Researcher: The target is a bacterial cytoplasmic protein: MLSGYSFAQDAVKVDPKHYKVEFENDQVRVLRITYASGEQGVMHSHPEGVVIFLSDAIGKLTHPDGKTDTLDVKKGFVTWAPATTHQGENIGAKPFEVIQVEMKDK

The starting nanobody, numbered sequentially like the target, is: QVQLVESGGGLVQAGGSLRLSCAVSGRTFSTTGMGWFRQAPGKEREFVAGISGDDLATYVADSAKGRFTISRDNAKNSVYLQMDSLKPEDTALYYCAAARDEFFWGSSSEEDYAYWGQGTQVTVSS

The two are predicted to dock like this:
């Protein structure tokens, strides 16, 4: 049973099916993120970093307050992402794949 | 100085359509993520839709999914919200917002937006 909500839950620990470590050093942790069509993930957190979409993605993001948004992204989109907590779901007809470069502090 | 000016609001019957516009000045528009938010009387301002500077990513709140479309025209330095199938609950003051960081596309979080317009009123009657 996972405890408390006073602190963010690590993506790889709580959702290892969808969030896998590609590599890691003292400066970054790089995740390869994959969701098959219709798959729903587990609420998790990321530190700030870079997000890179390797495919088109049509997703539903659920925030901690229960509000949801639909995201529609084309392959090749790259963005800085602030630290965030969310639950993802692939609501598209195709699998999607994302690389996330998590920055390590200090 | 960055300025955002919304237009296109008005009174419309339920089931009707409106197109909101937001003209942006004082910043390189083509790299700036943009968002639309709305605030009904007595309620907190809420996210409606966002679009990245490169037009590769959009975010749409579930309340607007399938009815509202965000788009941009970099030649006119403008972002648009096409609102179809309008409902009385869409009645609100609609704000255009620009992302704080260049190349950062807007998100559903207000704190990621640094520049805000004055708003344009949309009123949907039954």
């Amino acid at each position: 049973m996972l405890s408390g909500y006073s602190f963010a839950q690590d993506a790889v620990k709580v959702d290892p099916k969808h969030y896998k470590v590609e590599f890691e050093n003292d400066q970054v942790r790089v995740l390869r993120i994959t969701y098959a069509s219709g798959e729903q993930g587990v609420m998790h957190s990321h530190p700030e970093g870079v997000v890179i979409f390797l495919s088109d993605a049509i997703g539903k993001l659920t925030h901690p307050d229960g509000k949801t948004d639909t995201l529609d992204v084309k392959k090749g989109f790259v963005t800085w992402a602030p630290a965030t907590t969310h639950q993802g779901e692939n609501i598209g007809a195709k699998p999607f794949e994302v690389i996330q470069v998590e920055m390590k502090d200090k | 100085q960055v300025q955002l000016v919304e237009s296109g609001g008005g009174l419309v019957q339920a089931g009707g359509s409106l197109r909101l516009s937001c003209a942006v000045s004082g910043r390189t528009f083509s790299t700036t993520g943009m968002g639309w938010f709305r605030q009904a009387p007595g309620k907190e301002r809420e996210f409606v839709a966002g679009i990245s500077g490169d037009d590769l990513a959009t975010y749409v709140a579930d309340s607007a999914k399938g009815r509202f479309t965000i788009s941009r025209d970099n030649a006119k330095n403008s972002v648009y919200l096409q609102m179809d199938s309008l409902k009385p609950e869409d009645t609100a003051l609609y704000y255009c917002a620009a992302a704080r960081d260049e190349f950062f596309w807007g998100s559903s979080s207000e704190e990621d937006y640094a520049y805000w317009g004055q708003g344009t009123q949309v009123t949907v009657s039954s």

Modeller: No binder here has been made or tested; structures and binding effects alike are predictions.

Researcher: In CDR2, Leu56 packs against target Lys74 and Phe77, with a backbone hydrogen bond to Lys74. What's the predicted outcome of Leu56Tyr?

Modeller: No meaningful shift. Tyrosine keeps those contacts and reaches target Lys75 and Gly76, but the wider coverage apparently adds little. The starting design remains the incumbent.

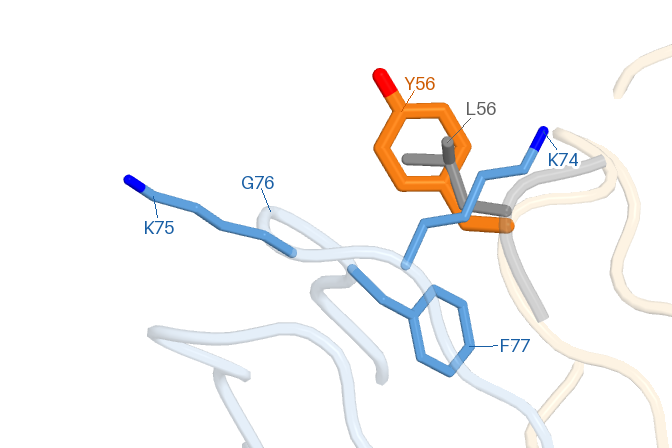
Leu56Tyr by target Lys74 to Phe77, with the old side chain gray, the new orange and target residues blue. Each close-up shows one of several predicted models, with close polar atoms joined by dashes; the text follows the consensus of the predictions, so the two can differ.

Researcher: In CDR3, Ser108 hydrogen-bonds to target His63 and Asp69, and Asp112 grazes target Pro82. What's the likely effect of Leu56Ile + Ser108Glu + Asp112Glu?

Modeller: Likely a large loss in binding, with no reliable pose. Glutamate might repel Asp69, but the substitutions can't be separated.

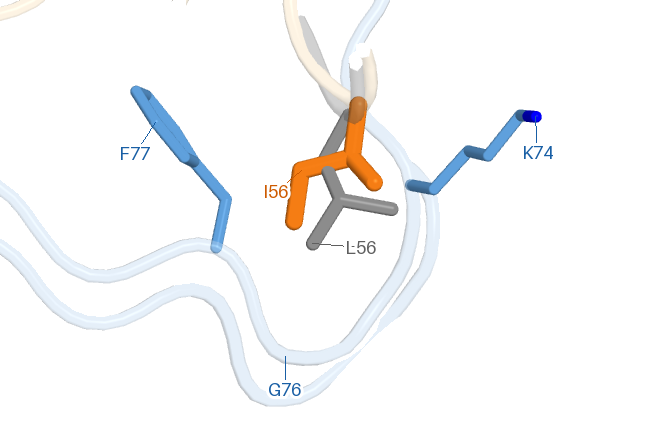
Leu56Ile by target Lys74, Gly76 and Phe77.

Researcher: CDR2's Ser52 sits against target Phe77. Is Ser52Ile predicted to bind more strongly?

Modeller: No, it appears far weaker, and its placement is uncertain. A branched side chain probably lacks room beside that ring.

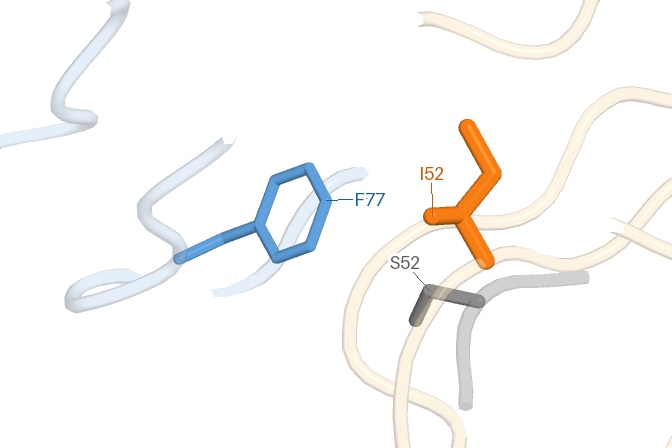
Ser52Ile by target Phe77.

Researcher: CDR2's Ala57 packs against target Val73 and Phe77, while CDR3's Phe103 brushes target Thr79. What's the predicted outcome of Leu56Met + Ala57Ile + Phe103Leu?

Modeller: A reduction. Methionine adds target Gly76, isoleucine keeps alanine's partners, and Leu103 makes no lasting contact. This variant alone doesn't identify the cause.

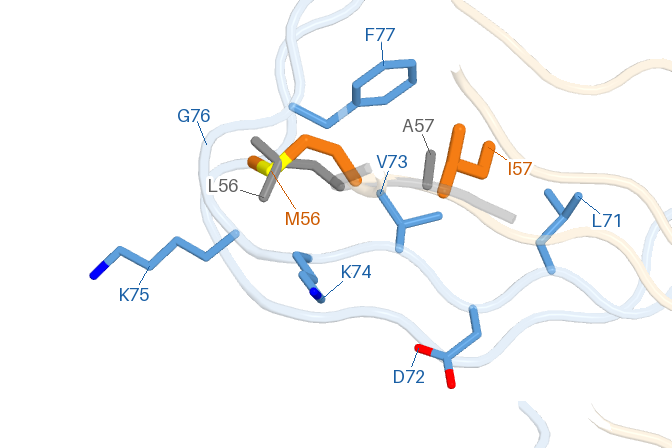
Leu56Met and Ala57Ile along target Leu71 to Phe77.

Researcher: CDR3's Phe104 rests on target Pro82. What's the likely effect of Leu56Arg + Phe103Leu + Phe104Tyr?

Modeller: Likely no real change. Arginine adds a hydrogen bond to the backbone of target Lys75, while Leu103 and Tyr104 only skim the surface. Gains and losses may cancel.

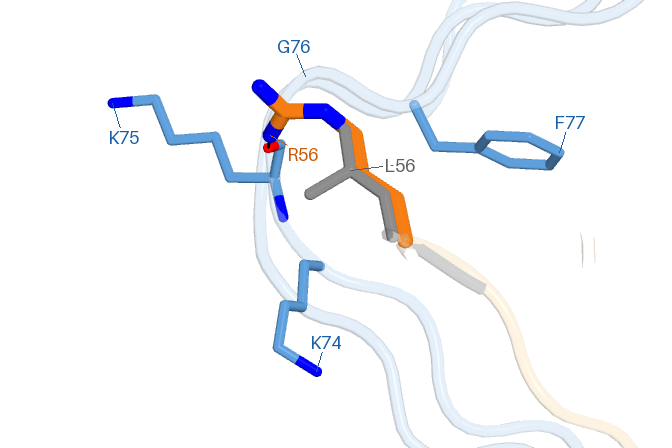
Leu56Arg by target Lys74 to Phe77.

Researcher: Ala57Gly removes the methyl against target Val73 and Phe77. Is it predicted to bind more strongly?

Modeller: No, it appears far weaker. Glycine loses Phe77 and hardly reaches target Asp72 and Val73. The methyl probably fills a small hydrophobic space, and glycine may also loosen the backbone.

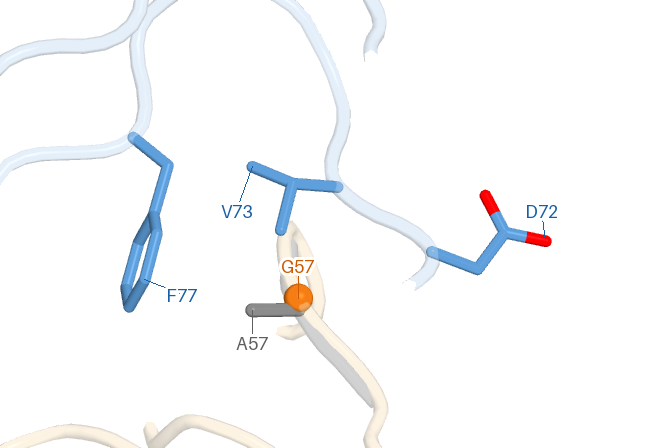
Ala57Gly by target Asp72, Val73 and Phe77.

Researcher: Back at the leucine on target Lys74 and Phe77, what's the predicted outcome of Leu56Met alone?

Modeller: An improvement, making this the incumbent. Methionine keeps the backbone bond and adds target Gly76. Tyrosine reaches Gly76 too, so a more flexible fit may be the difference. The earlier loss with methionine presumably comes from Ala57Ile, Phe103Leu or both.

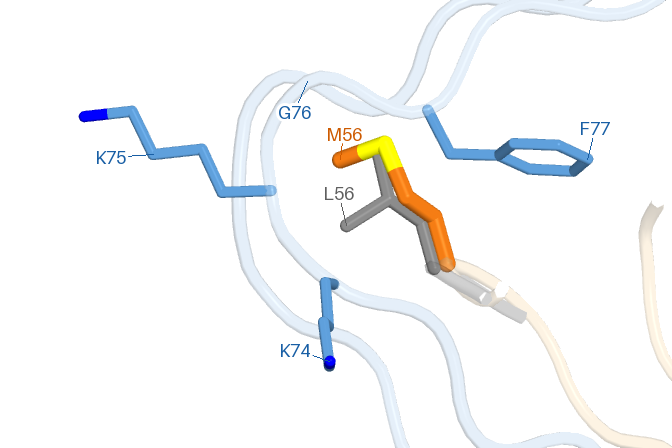
Leu56Met by target Lys74 to Phe77.

Researcher: Now Phe103 lies on target Pro82, Ser108 still bonds to target His63 and Asp69, and Asp112 has no stable contact. What's the likely effect of Phe103Gly + Ser108Pro + Asp112Tyr?

Modeller: Likely a gain, and all three carry forward. Tyr112 takes over Pro82, Gly103 grazes target Thr79 and Trp80, and Pro108 packs against His63 without serine's hydrogen bonds. CDR3 may settle better, though no single substitution can be credited.

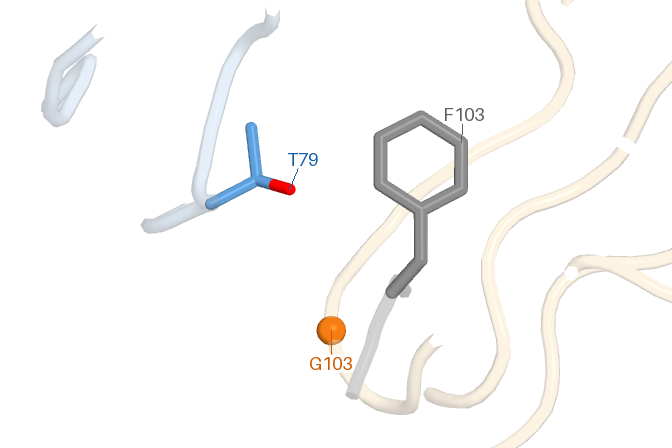
Phe103Gly by target Thr79, with the old binder laid onto the new pose.

Researcher: CDR3's Ser109 makes no lasting target contact. Is Ser109Pro predicted to bind more strongly?

Modeller: Yes, it appears stronger and becomes the incumbent. Proline stays off the target too, but binder Trp105 gains target His86, and binder Phe47 and Ser107 engage target Asp69. Pro108 leaves His63, and binder Asp62 loses a hydrogen bond to target Thr68. Proline probably helps indirectly, by stiffening the loop.

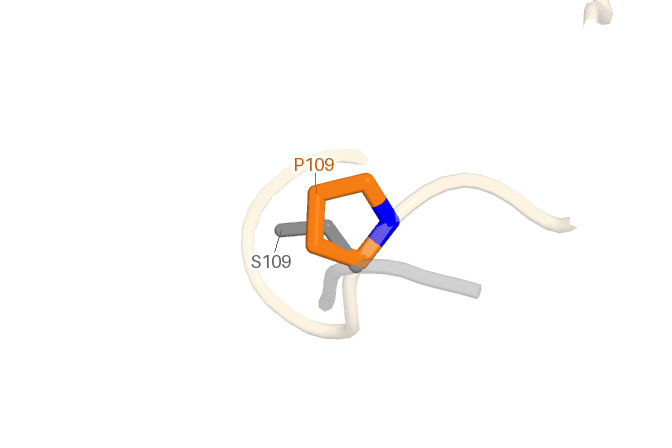
Ser109Pro, with no target residue near enough to draw.

Researcher: CDR2's Asp55 brushes target Lys74, CDR3's Gly106 brushes target Leu61 and His63, and Tyr112 covers target Pro82. What's the predicted outcome of Asp55Pro + Gly106Pro + Tyr112Gly?

Modeller: A large reduction. Both prolines make only glancing contact, Gly112 lets go, and binder Asp54 loses target Phe77. Lost packing or backbone strain could be responsible.

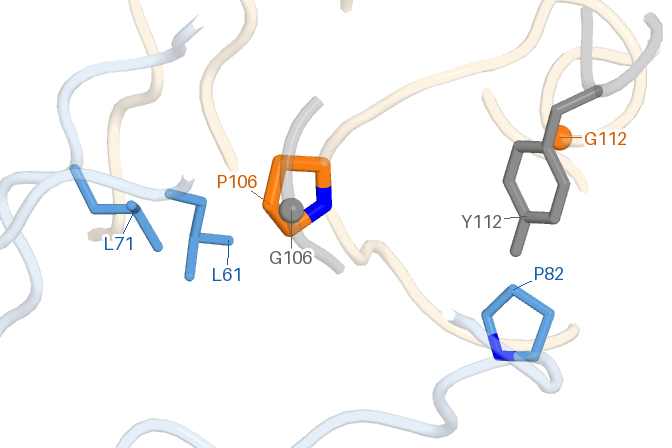
Gly106Pro and Tyr112Gly by target Leu61, Leu71 and Pro82.

Researcher: CDR2's Asp54 packs against target Phe77. What's the likely effect of Asp54Leu?

Modeller: Likely a loss. Although hydrophobic, leucine fails to hold the ring, and binder Trp105 shifts from target Val51 toward Phe77. Aspartate may support the loop's shape.

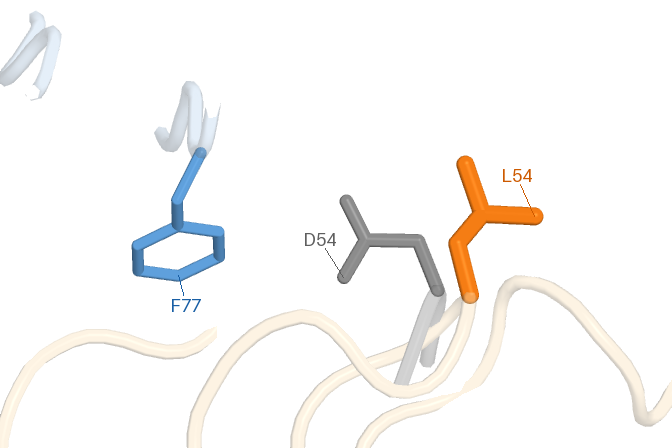
Asp54Leu by target Phe77.

Researcher: Phe104 now makes a backbone hydrogen bond to target Thr79. Is Phe104Leu predicted to bind more strongly?

Modeller: No, it appears weaker. That bond goes, and binder Trp105 loses target His86. The ring may help position the backbone and the neighbouring tryptophan.

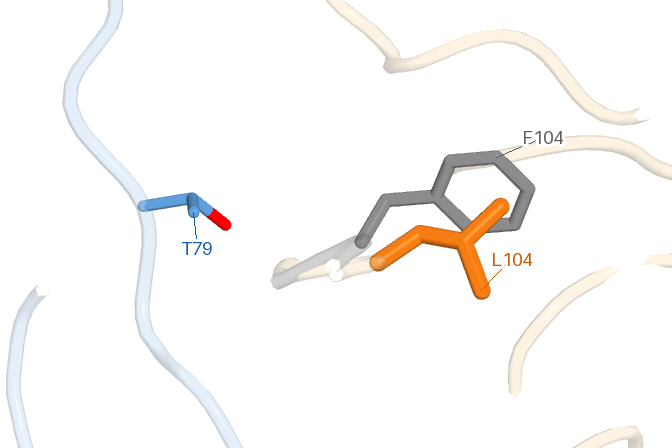
Phe104Leu by target Thr79.

Researcher: Gly103 lightly touches target Thr79 and Trp80. What's the predicted outcome of Gly103Tyr?

Modeller: A reduction. Tyrosine only grazes Trp80, while Phe104's backbone bond and Trp105's contact with target His86 disappear. Bulk here probably displaces the loop.

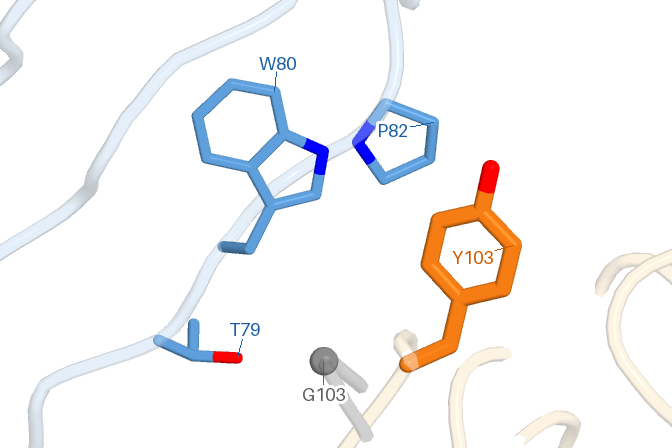
Gly103Tyr by target Thr79, Trp80 and Pro82.

Researcher: CDR3's Trp105 packs against target Val51, Phe53, Thr79, Ala81 and His86. What's the likely effect of Trp105Thr?

Modeller: Likely a loss. Threonine just brushes Thr79, and Phe104's backbone bond goes. It seems too small to cover this largely hydrophobic patch.

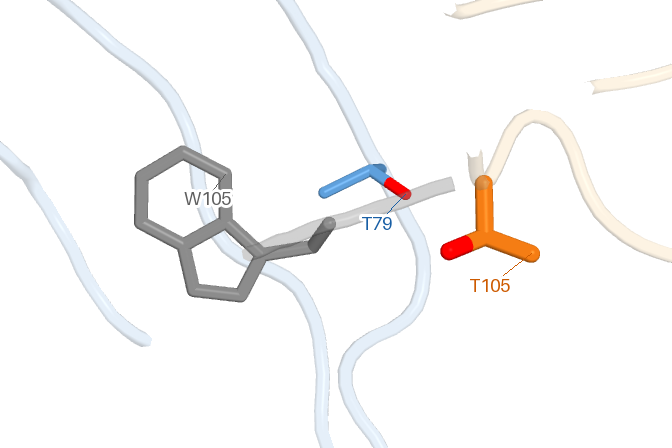
Trp105Thr by target Thr79, with the old binder laid onto the new pose.

Researcher: Gly106 skims target Leu61 and His63. Is Gly106Arg predicted to bind more strongly?

Modeller: No, it appears weaker, although arginine packs against His63 and forms a salt bridge with target Asp69. The contacts don't explain this; perhaps the loop needs glycine's backbone freedom.

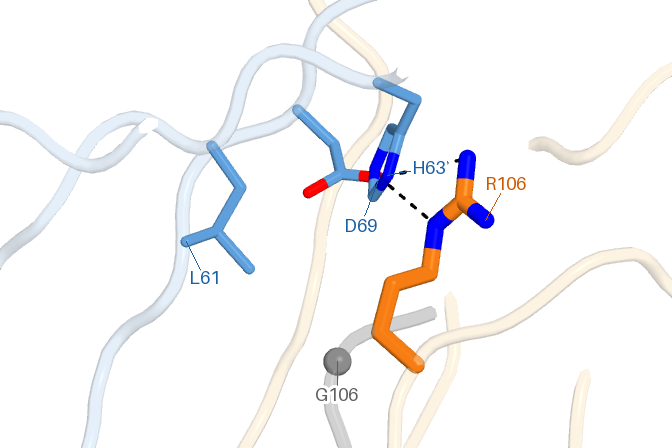
Gly106Arg by target Leu61, His63 and Asp69.

Researcher: Ala57 meets target Val73 and Phe77, while Gly103 and Phe104 lie along target Thr79. What's the predicted outcome of Ala57Arg + Gly103Leu + Phe104Met?

Modeller: A large reduction, with no dependable pose. Arginine may overfill alanine's space, but the other two positions have also proved sensitive.

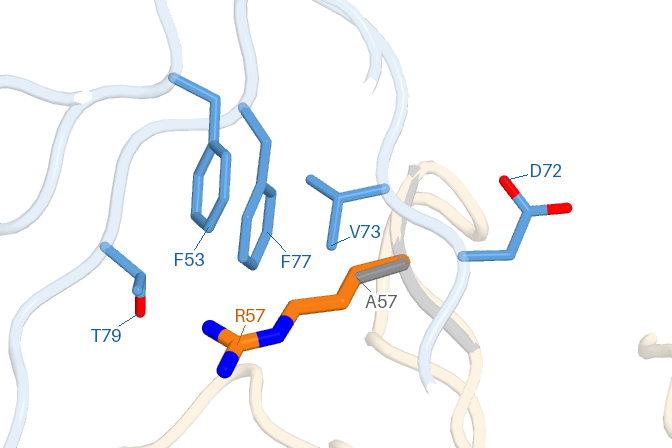
Ala57Arg by target Phe53, Val73, Phe77 and Thr79.

Researcher: Ser52 touches target Phe77, CDR2's Tyr59 lies on target Leu71, and Phe104 bonds to target Thr79. What's the likely effect of Ser52Asn + Tyr59Leu + Phe104Ser?

Modeller: Likely a large loss. Asn52 and Leu59 keep those partners, but Ser104 detaches, Asp54 leaves Phe77, and Trp105 loses target Val51 and Phe53. Both loops seem disturbed, with no single cause isolated.

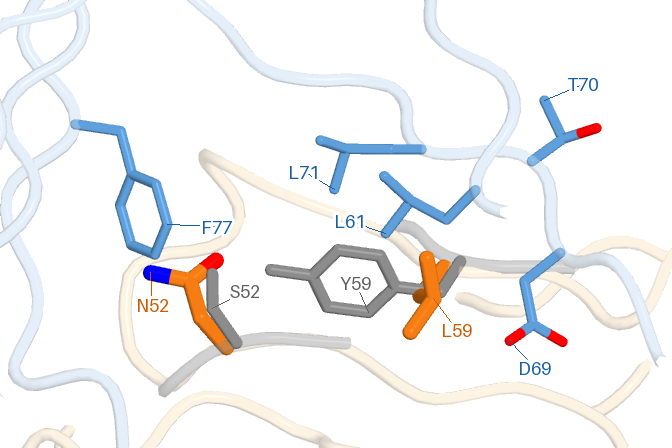
Ser52Asn and Tyr59Leu by target Leu61, Asp69, Leu71 and Phe77.

Researcher: Returning to the aspartate on target Phe77, is Asp54Thr predicted to bind more strongly?

Modeller: No, it appears weaker. Threonine scarcely reaches the ring. As with leucine, this suggests aspartate's shape or charge suits the loop.

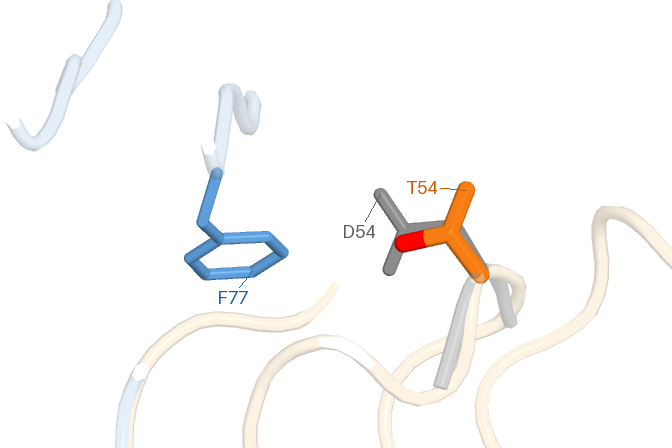
Asp54Thr by target Phe77.

Researcher: Met56 and Ala57 both touch target Phe77, and Trp105 covers the patch around target Phe53. What's the predicted outcome of Met56Glu + Ala57Trp + Trp105Leu?

Modeller: A large reduction, with no trustworthy pose. Added charge, crowding at 57 and reduced coverage at 105 could each contribute.

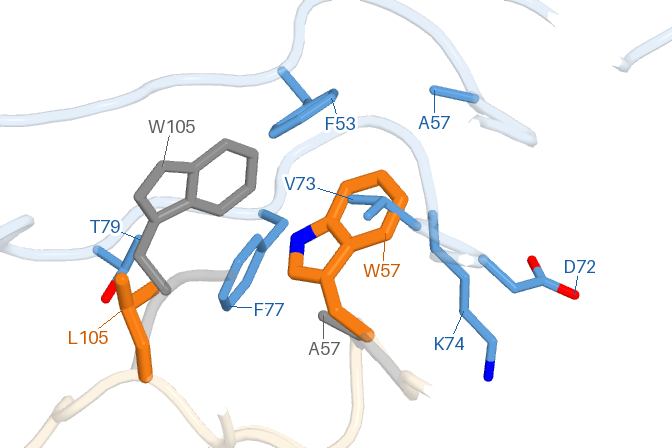
Ala57Trp and Trp105Leu by target Phe53, Val73, Phe77 and Thr79, with the variant laid onto the earlier pose.

Researcher: Which design is best overall?

Modeller: The incumbent, carrying Leu56Met + Phe103Gly + Ser108Pro + Ser109Pro + Asp112Tyr. It is predicted to bind far better than the start, with a confidently modelled interface: QVQLVESGGGLVQAGGSLRLSCAVSGRTFSTTGMGWFRQAPGKEREFVAGISGDDMATYVADSAKGRFTISRDNAKNSVYLQMDSLKPEDTALYYCAAARDEGFWGSPPEEYYAYWGQGTQVTVSS

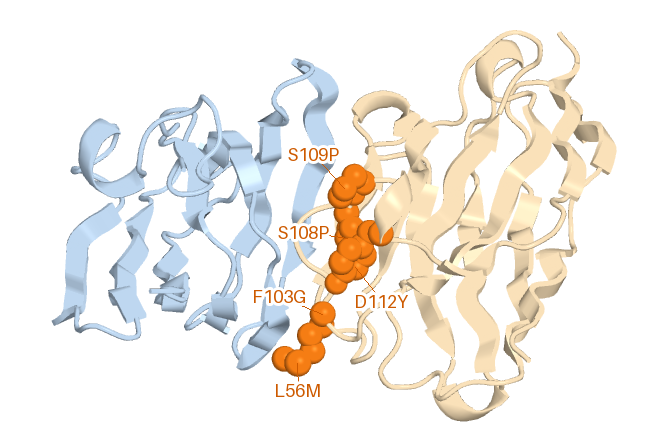
The final complex, target pale blue and binder pale orange, with changed side chains as orange spheres.

Researcher: What does this target want from a binder?

Modeller: The predictions favor backbone pairing along its exposed strand: binder Met56, Thr58, Val60 and Asp62 bond to target Lys74, Asp72, Thr70 and Thr68. Around target Phe77, they favor small Ser52 and Ala57, aspartate at 54 and flexible methionine at 56.

In CDR3, they favor Trp105's large ring on the patch around target Val51 and Phe53, Phe104 with its backbone bonded to target Thr79, glycines at 103 and 106, and proline at 109. Pro108 and Tyr112, the latter covering target Pro82, are supported only as part of a combination.

They argue against bulk at 52, 103 or 106, stripping the methyl at 57, and shrinking the rings at 104 or 105. Even a new salt bridge doesn't guarantee a predicted gain.